The target is a 2'-5' RNA ligase family protein from a Bacillota bacterium. Its binding site combines strands and loops, with aromatic side chains set among many arginines and lysines. The binder is a 115-residue nanobody, numbered sequentially along its chain rather than by an antibody scheme.

Target sequence: MQRIKGSRWGMTKGQLYILRRRYPAVADFFLGITLPDEFAAEVENWRKRFAAPKTAPHITLIPPFSWSGTDQDLEEVISKSLEGISPFEIRAEGIGRFGRRVIYIDVELSQELLRVYQRVAAGLESRGVALEDRPYKPHITLATRLSPGEFSVYMEELGDYAPSETFPCQQVALFKMRVDGRKRQWQVIRQIAF

Starting nanobody: QVQLQESGGGLVQAGGSLRLSCAASGSIFSGYVMTWYRQAPGKQREWVATMDYMLETDYASSVEGRFTLSRDNAKNTVYLQMNSLKPEDTAVYYCNLAEGGEDYWGQGTQVTVSS

This is the structural model for those sequences.
Amino acid sequence: MQRIKGSRWGMTKGQLYILRRRYPAVADFFLGITLPDEFAAEVENWRKRFAAPKTAPHITLIPPFSWSGTDQDLEEVISKSLEGISPFEIRAEGIGRFGRRVIYIDVELSQELLRVYQRVAAGLESRGVALEDRPYKPHITLATRLSPGEFSVYMEELGDYAPSETFPCQQVALFKMRVDGRKRQWQVIRQIAF
Amino acid sequence: QVQLQESGGGLVQAGGSLRLSCAASGSIFSGYVMTWYRQAPGKQREWVATMDYMLETDYASSVEGRFTLSRDNAKNTVYLQMNSLKPEDTAVYYCNLAEGGEDYWGQGTQVTVSS
């Protein structure tokens, strides 16, 4: 066995790298449900008229949270939470609003969708993730970050638009926030089927 | 009810930096939007920056590239990092939370940038 050298080498570079690997960087994630192509295109056409969307059309399942473990560990937690879940149908119908800042397509909170939410939220919380303590209200954002004046104009432009879509949910998309200087964007890093 | 507490204002030399905080307490409904406004003496209140619950942001052209919104791991506090401050940035900065059909306002925090 080679001797470990004096003051500079009281611990090897390998030992130092092992210690560093125990503390991975914190990153932001969210979980979403993607839409069928034709419906996504319809939603995107509306979103482009009001403000440039920064994230593809989706239903948020778990809103943004911080995770300090590896991406692989997070994927495993979510996959385990979804064990035994069967594909189910999502119903998106009608227009809703959050105050005068957000316009959305409403999504029915079915027992199946609620179960998926509760299972995944519990799995994340069991790993120490701090989730927002709010009732889950699934929706598809059409316009966001609106001023009150913009809200009024966009509601008028929507007019009689009355979306009504039913489609299967068979997977959850894991999004990771990528930050490069001024550029911040959500990027799908995994599709997790059930 | 939601309550907002702003902090982090103060006096700084031109070219300096400050970080403002807006801490929200109480129950917050999904789909919230957090907005910073500012009001300089003798001027109308102006929009500075907005962050939605998906962490997507918009900035006024006068501050873009210098100011950055972020949220900490507790998810109840939004920060406004203000870099490369100019005397024109001198104002009272107000945090607004729009949630559940309600608008909540903080009392404001003074930012003074000396030349």

All structures and outcomes here are model predictions, and none has been checked by experiment. Each trial makes two replacements in the current lead, which at first is the starting nanobody. Positions 28 to 33 lie in its CDR1 loop, 50 to 58 in CDR2, and 96 to 103 in CDR3.

Trial 1 changes phenylalanine 29 to isoleucine and tyrosine 53 to phenylalanine. Phe29 rests against target Phe98, while Tyr53 hydrogen-bonds to target His139 and Thr141. The pair is predicted to be harmful. Ile29 finds no lasting partner, and Phe53 lies against target Phe98 and Val102 without either hydrogen bond. The missing hydroxyl is a plausible cause, though the two effects cannot be separated.

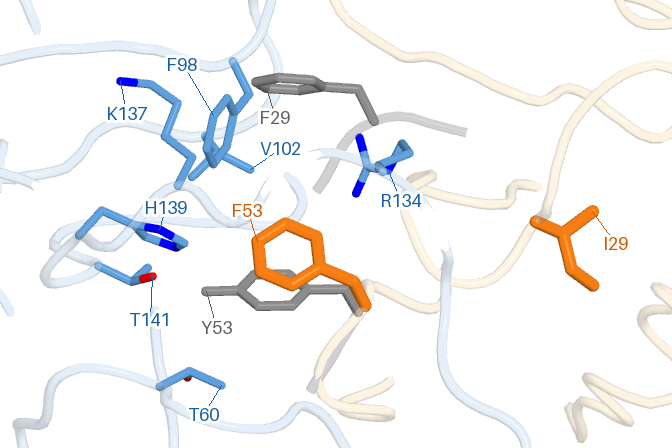
Tyrosine 53 to phenylalanine and phenylalanine 29 to isoleucine near target Phe98, His139 and Thr141, with old side chains gray, new ones orange and target residues blue. The close-ups each come from a single predicted structure, whose polar contacts are dashed; the discussion ignores those that don't recur across predictions.

Trial 2 changes serine 30 to glycine and leucine 55 to glycine. Ser30 only grazes target Arg134, whereas Leu55 sits against target Pro64 and Trp186. Predicted affinity decreases sharply, and the model cannot place the nanobody reliably. Glycine removes leucine's hydrophobic surface and loosens the backbone, either of which could unsettle CDR2.

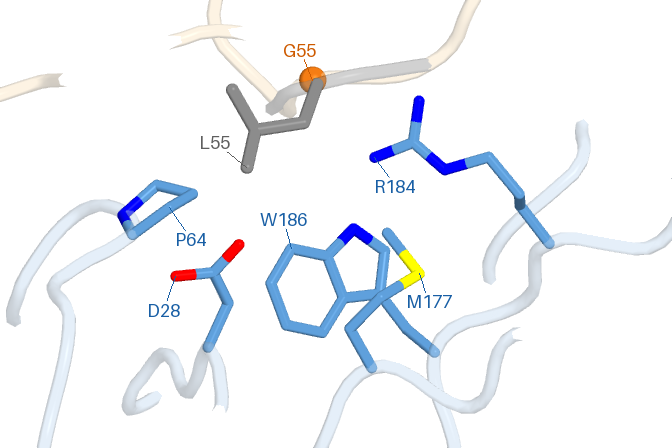
Leucine 55 to glycine, overlaid on the earlier pose, near target Pro64 and Trp186.

In trial 3, tyrosine 53 goes to leucine and aspartate 58 to glutamate. Tyr53 bonds to target His139 and Thr141, and Asp58 forms salt bridges with target Lys54 and Arg145. This variant is far inferior by the score and has no dependable pose. Leucine lacks both ring and hydroxyl, while glutamate keeps the charge but may carry it too far out.

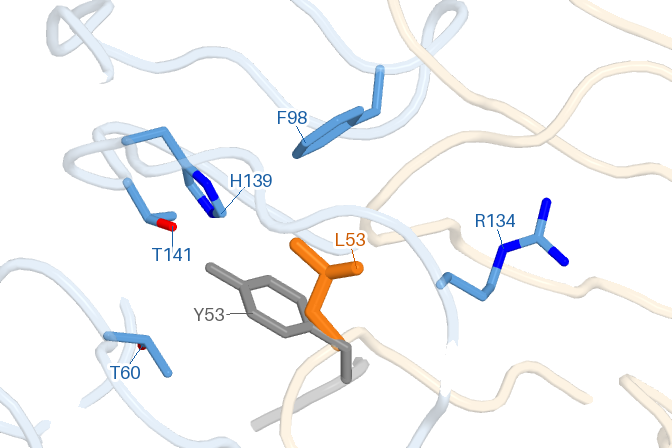
Tyrosine 53 to leucine near target Phe98, His139 and Thr141.

Trial 4 pairs serine 30 to glycine with glycine 101 to leucine. The old residues merely brush target Arg134 and Gly99, respectively. The result is predicted to be neutral, and the lead stays. Gly30 makes no persistent contact, and Leu101 leans on target Arg97 without evident benefit. Since glycine is tolerated at 30 here, losing Leu55 becomes the likelier explanation for trial 2.

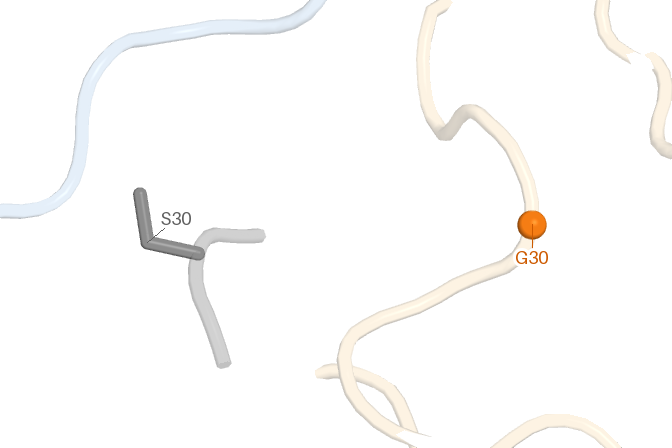
Serine 30 to glycine, with the old binder overlaid on the new pose and no target residue near enough to draw.

Trial 5 changes phenylalanine 29 to alanine and methionine 54 to tryptophan. Phe29 touches target Phe98. Met54 nestles against target Phe30 and Pro64, and its backbone hydrogen-bonds to target Trp186. These replacements are predicted to be strongly deleterious, leaving no trustworthy pose. A rigid indole may not fit where flexible methionine does, although shrinking Phe29 may also contribute.

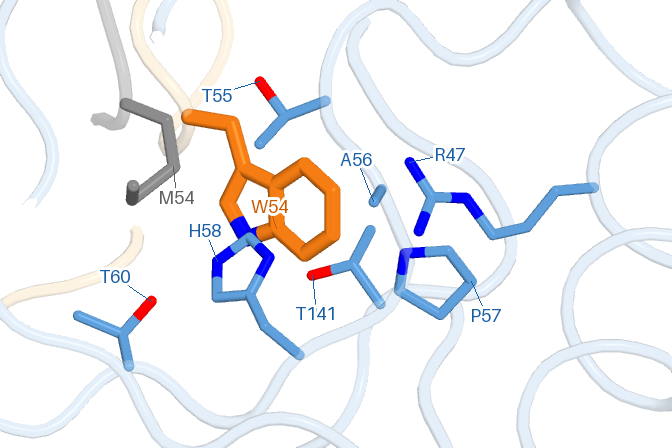
Methionine 54 to tryptophan, overlaid on the earlier pose, near target His58, Thr60 and Thr141.

Trial 6 takes tyrosine 32 to leucine and leucine 55 to valine. Tyr32 lies along target Arg134, and Leu55 spans target Pro64 and Trp186. Predicted affinity decreases. The nanobody shifts, Leu32 scarcely reaches Arg134, and Val55 keeps only Pro64. The binder's framework Arg71 also comes close to target Arg134, so like-charge repulsion may add to the cost of reduced packing.

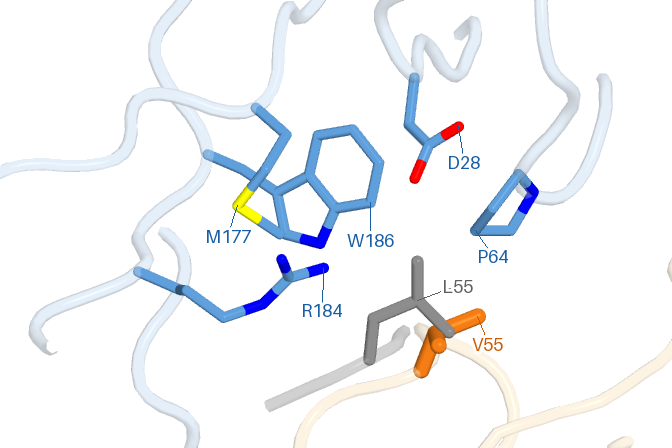
Leucine 55 to valine near target Pro64 and Trp186.

Trial 7 combines serine 30 to glycine with valine 33 to alanine. Ser30 is at the fringe of target Arg134, and Val33 presses against target Arg101. The variant is inferior by the score. Ala33 hardly reaches the arginine. Given trial 4, this is the likelier cause: arginine's long stem offers a surface that valine can cover better than a lone methyl group.

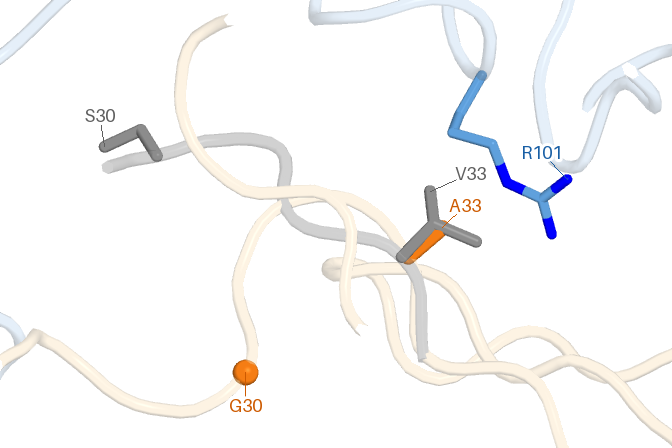
Serine 30 to glycine and valine 33 to alanine, with the old binder overlaid on the new pose, near target Arg101.

Trial 8 changes isoleucine 28 to glutamate and aspartate 52 to glutamine. Ile28 makes only glancing contact with target Arg134. Asp52 hydrogen-bonds to target Thr144 and forms a salt bridge with target Arg145. The pair is predicted to be very harmful, and no reliable pose emerges. Glutamine is longer and uncharged, so disruption around Arg145 is a reasonable suspicion, though Glu28 is not cleared.

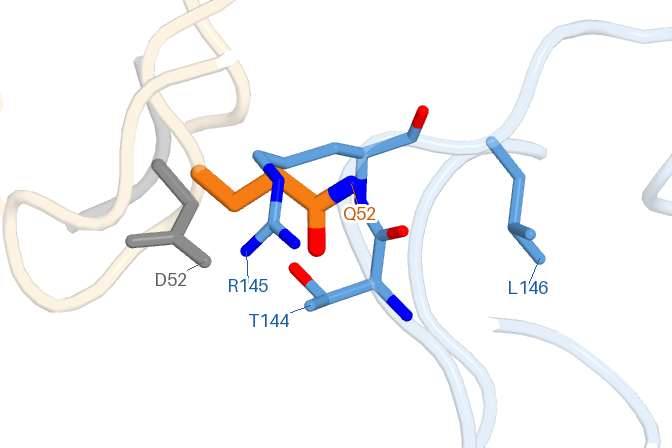
Aspartate 52 to glutamine, overlaid on the earlier pose, near target Thr144 and Arg145.

Trial 9 changes glycine 31 to tyrosine and threonine 57 to aspartate. Gly31 just skims target Phe98, Val102 and Arg134, and Thr57 makes a backbone hydrogen bond to target Lys54. Predicted affinity increases, and this becomes the current lead. Tyr31 fits against target Phe98, Lys137 and His139 and hydrogen-bonds to the Lys137 backbone. Asp57 keeps the backbone bond and adds salt bridges to target Lys54 and Arg184. Both filling space and matching charge plausibly help.

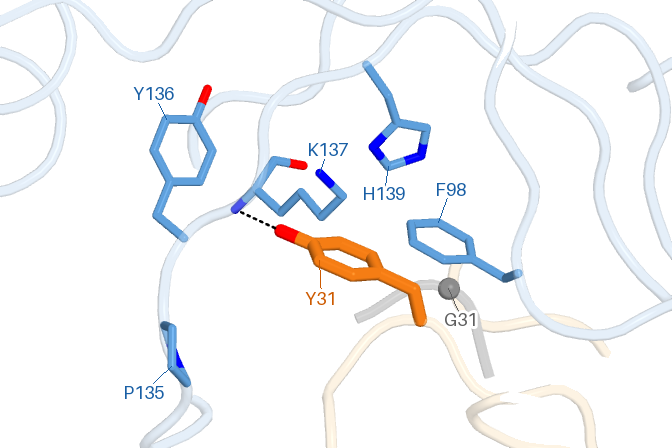
Glycine 31 to tyrosine near target Phe98, Lys137 and His139.

In trial 10, glutamate 56 goes to glycine and asparagine 96 to tyrosine. Glu56 hydrogen-bonds to target Lys54 and Thr55 and pairs with target Arg145, while Asn96 now only brushes target Arg101. By the score the variant is greatly inferior, and its placement is uncertain. Glycine erases a well-connected acid, which seems the larger disturbance, but the bulky tyrosine could also interfere.

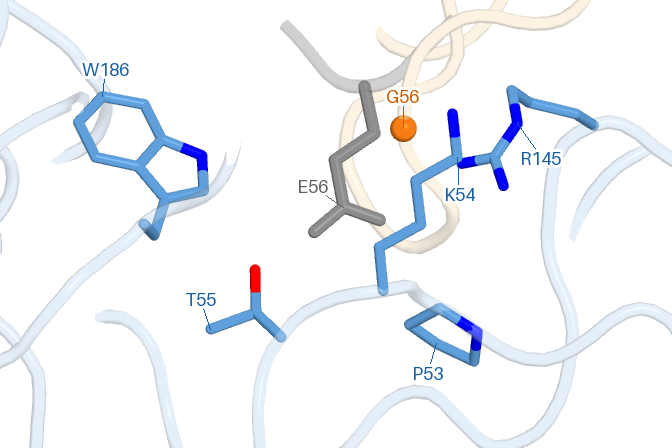
Glutamate 56 to glycine, overlaid on the earlier pose, near target Lys54, Thr55 and Arg145.

Trial 11 changes phenylalanine 29 to leucine and threonine 50 to serine. They contact target Phe98 and Arg145, respectively. The pair is predicted to be beneficial, and both join the lead. Leu29 leaves Phe98 and only grazes target Arg134. Ser50 stays against Arg145, which the binder's Val33 now reaches too. The contacts do not clearly explain the gain, but they suggest that the ring at 29 is dispensable once Tyr31 is present.

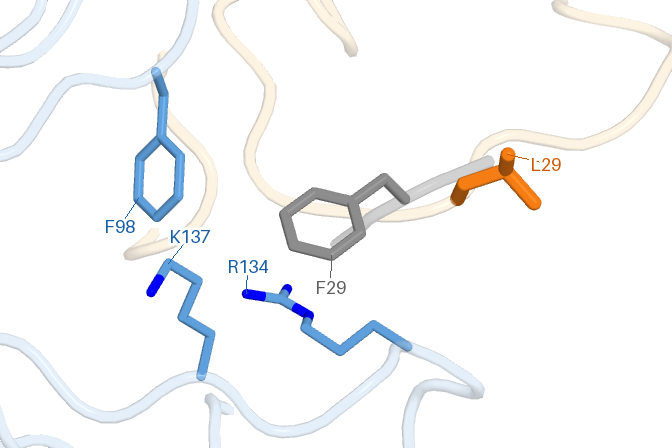
Phenylalanine 29 to leucine near target Phe98 and Arg134.

Trial 12 takes valine 33 to alanine and aspartate 58 to glycine. Val33 touches target Arg101 and Arg145, and Asp58 bridges target Lys54 and Arg145. Predicted affinity decreases steeply. Ala33 has no stable contact, Gly58 makes no salt bridges, and the binder's Ser50 loses Arg145 as well. Stripping several partners from one arginine probably accounts for much of the loss.

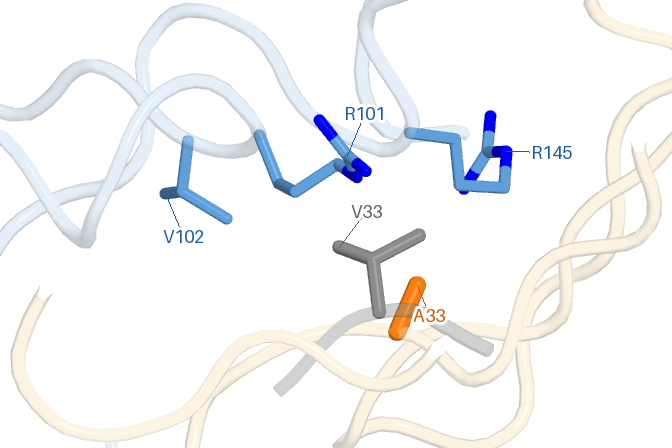
Valine 33 to alanine near target Arg101 and Arg145.

Trial 13 changes tyrosine 32 to valine and aspartate 57 to asparagine. Tyr32 by now has no consistent target contact, while Asp57 pairs with target Lys54 and Arg184. The combination is predicted to be highly deleterious. Asn57 retains the backbone bond but loses both salt bridges. Because asparagine is nearly aspartate's shape, this points to charge, although Val32, also out of contact, might alter the shape of CDR1.

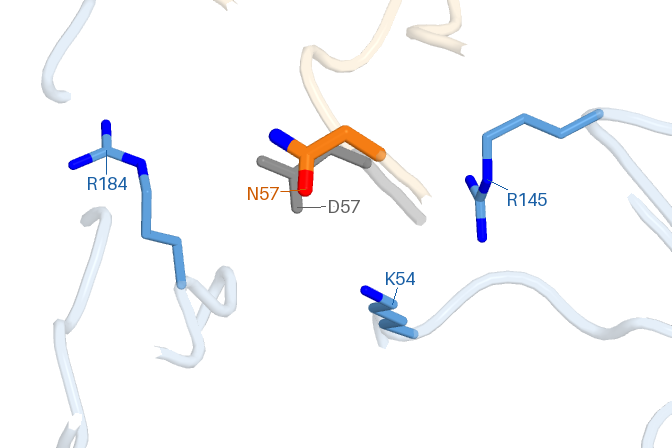
Aspartate 57 to asparagine near target Lys54 and Arg184.

Trial 14 changes tyrosine 32 to tryptophan and glycine 101 to aspartate. Tyr32 has no regular target partner, and Gly101 lightly touches target Gly99. This design is superior by the score and becomes the current lead. Trp32 remains out of steady contact, while Asp101 forms a salt bridge with target Arg97. Leucine reached that arginine without benefit in trial 4, so charge pairing is the likely source, though tryptophan may act indirectly.

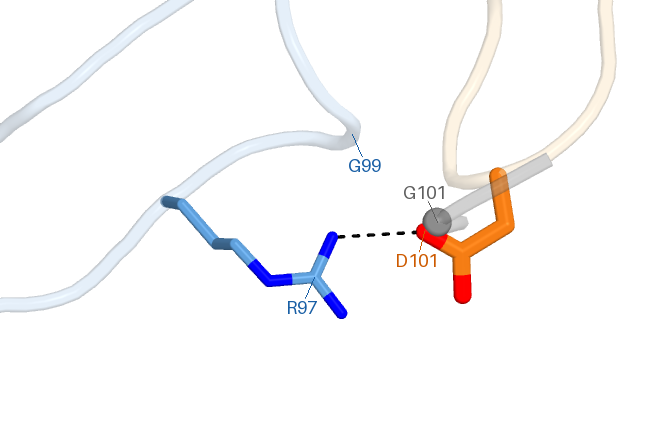
Glycine 101 to aspartate near target Arg97 and Gly99.

Trial 15 changes leucine 29 to glutamine and tyrosine 31 to aspartate. Leu29 skirts target residues 133 to 135. Tyr31 contacts target Phe98, Arg134, Lys137 and His139 and hydrogen-bonds to the backbone of target Pro135 and Lys137. The pair is predicted to be harmful. Gln29 gains a hydrogen bond and Asp31 a salt bridge, both to Arg134, but position 31 loses Lys137 and His139. New polar bonds apparently cannot repay the ring's broad coverage.

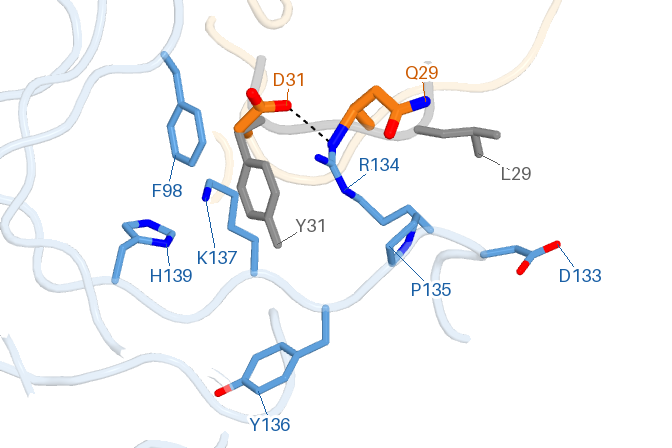
Tyrosine 31 to aspartate and leucine 29 to glutamine near target Phe98, Arg134, Lys137 and His139.

Trial 16 pairs tyrosine 31 to phenylalanine with glutamate 56 to aspartate. Tyr31 has the contacts just described, and Glu56 engages target Pro53, Lys54, Thr55 and Arg145. The changes are predicted to be harmless but no improvement, so the lead stays. Phe31 keeps all the packing without the hydrogen bonds. Asp56 loses Thr55 but holds Arg145, while the binder's Asp52 lets go of it. The ring at 31 and the charge at 56 seem to be what count.

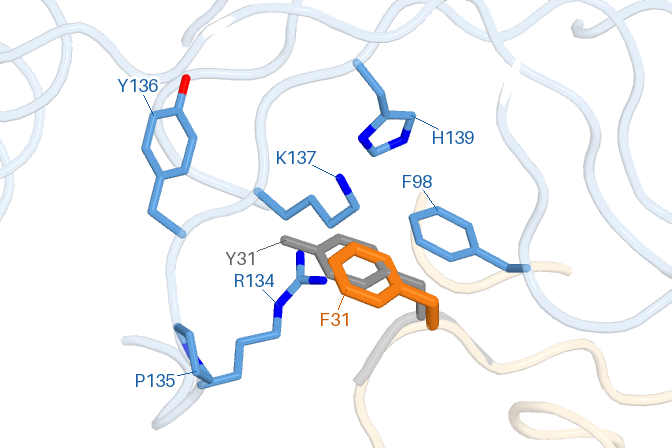
Tyrosine 31 to phenylalanine near target Phe98, Arg134, Lys137 and His139.

Trial 17 changes tyrosine 31 to lysine and methionine 54 to phenylalanine. Tyr31 covers the target patch from Phe98 to His139, and Met54 touches target Phe30, Thr60 and Pro64. Predicted affinity decreases. Phe54 preserves methionine's contacts. Lys31 keeps Phe98 and pairs with target Glu132 but gives up the rest, and the binder's Tyr53 loses its packing against Phe98 and His139. This again suggests that position 31 needs a ring.

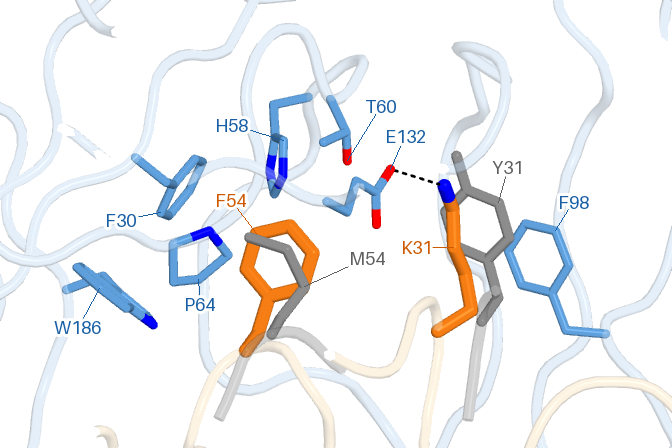
Methionine 54 to phenylalanine and tyrosine 31 to lysine near target Phe30, Pro64, Phe98 and Glu132.

Trial 18 changes leucine 29 to phenylalanine and glycine 100 to isoleucine. Both are peripheral, Leu29 near target Arg134 and Gly100 near target Phe98 and Gly99. The pair is predicted to be deleterious. Phe29 stays marginal, while Ile100 settles against Phe98 and makes a backbone hydrogen bond with Gly99. However, the pose shifts, the binder's Asp101 loses target Arg97, and its Tyr31 loses two contacts. The added bulk may displace more than it contributes.

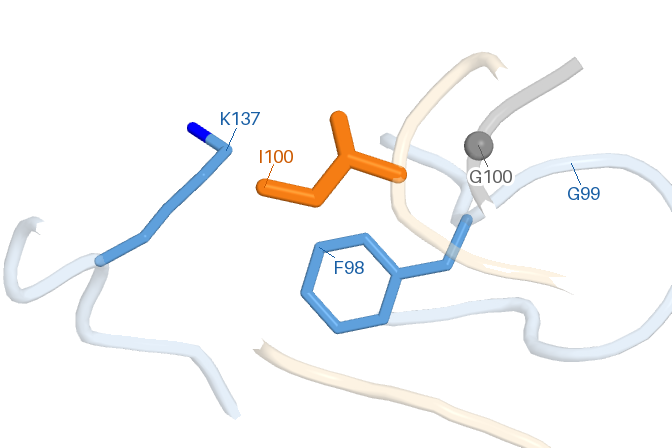
Glycine 100 to isoleucine near target Phe98 and Gly99.

The best design overall is the lead from trial 14, carrying Leu29, Tyr31, Trp32, Ser50, Asp57 and Asp101. It is far superior to the start by the score, and its interface is modelled with confidence.

Final nanobody: QVQLQESGGGLVQAGGSLRLSCAASGSILSYWVMTWYRQAPGKQREWVASMDYMLEDDYASSVEGRFTLSRDNAKNTVYLQMNSLKPEDTAVYYCNLAEGDEDYWGQGTQVTVSS

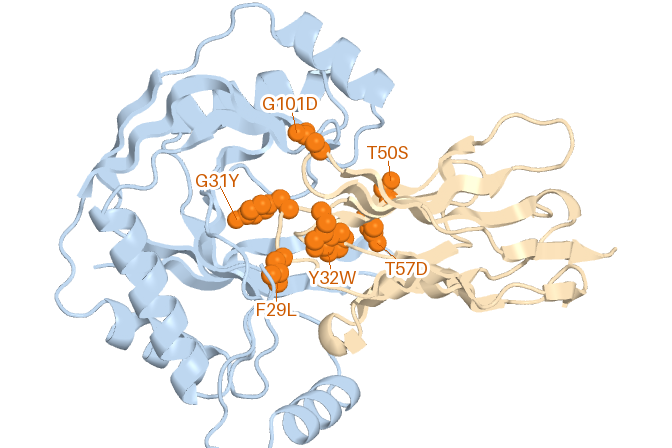
The whole final complex, with the target pale blue, the binder pale orange and side chains that differ from the start as orange spheres.

For this target, the predictions favor acids facing the basic residues, with CDR2 carrying much of the interface. The binder's Asp52 and an acid at 56 meet target Arg145, its Asp57 meets target Lys54 and Arg184, and its Asp101 and Asp103 meet target Arg97 and Arg101. Aspartate also appears preferable at binder position 58, although it has no steady contact in the final model.

The predictions also favor an aromatic ring at binder position 31, beside target Phe98 and His139, and tyrosine at 53, whose hydroxyl reaches target His139 and Thr141. The binder's Met54 and Leu55 supply hydrophobic surface around target Pro64, and its Val33 covers target Arg101 and Arg145. They disfavor neutralizing the CDR2 acids, shrinking 33 or 55, and placing a charge at 31, tryptophan at 54 or bulk at 100. Because every trial changes two residues, each of these single-position preferences remains an inference.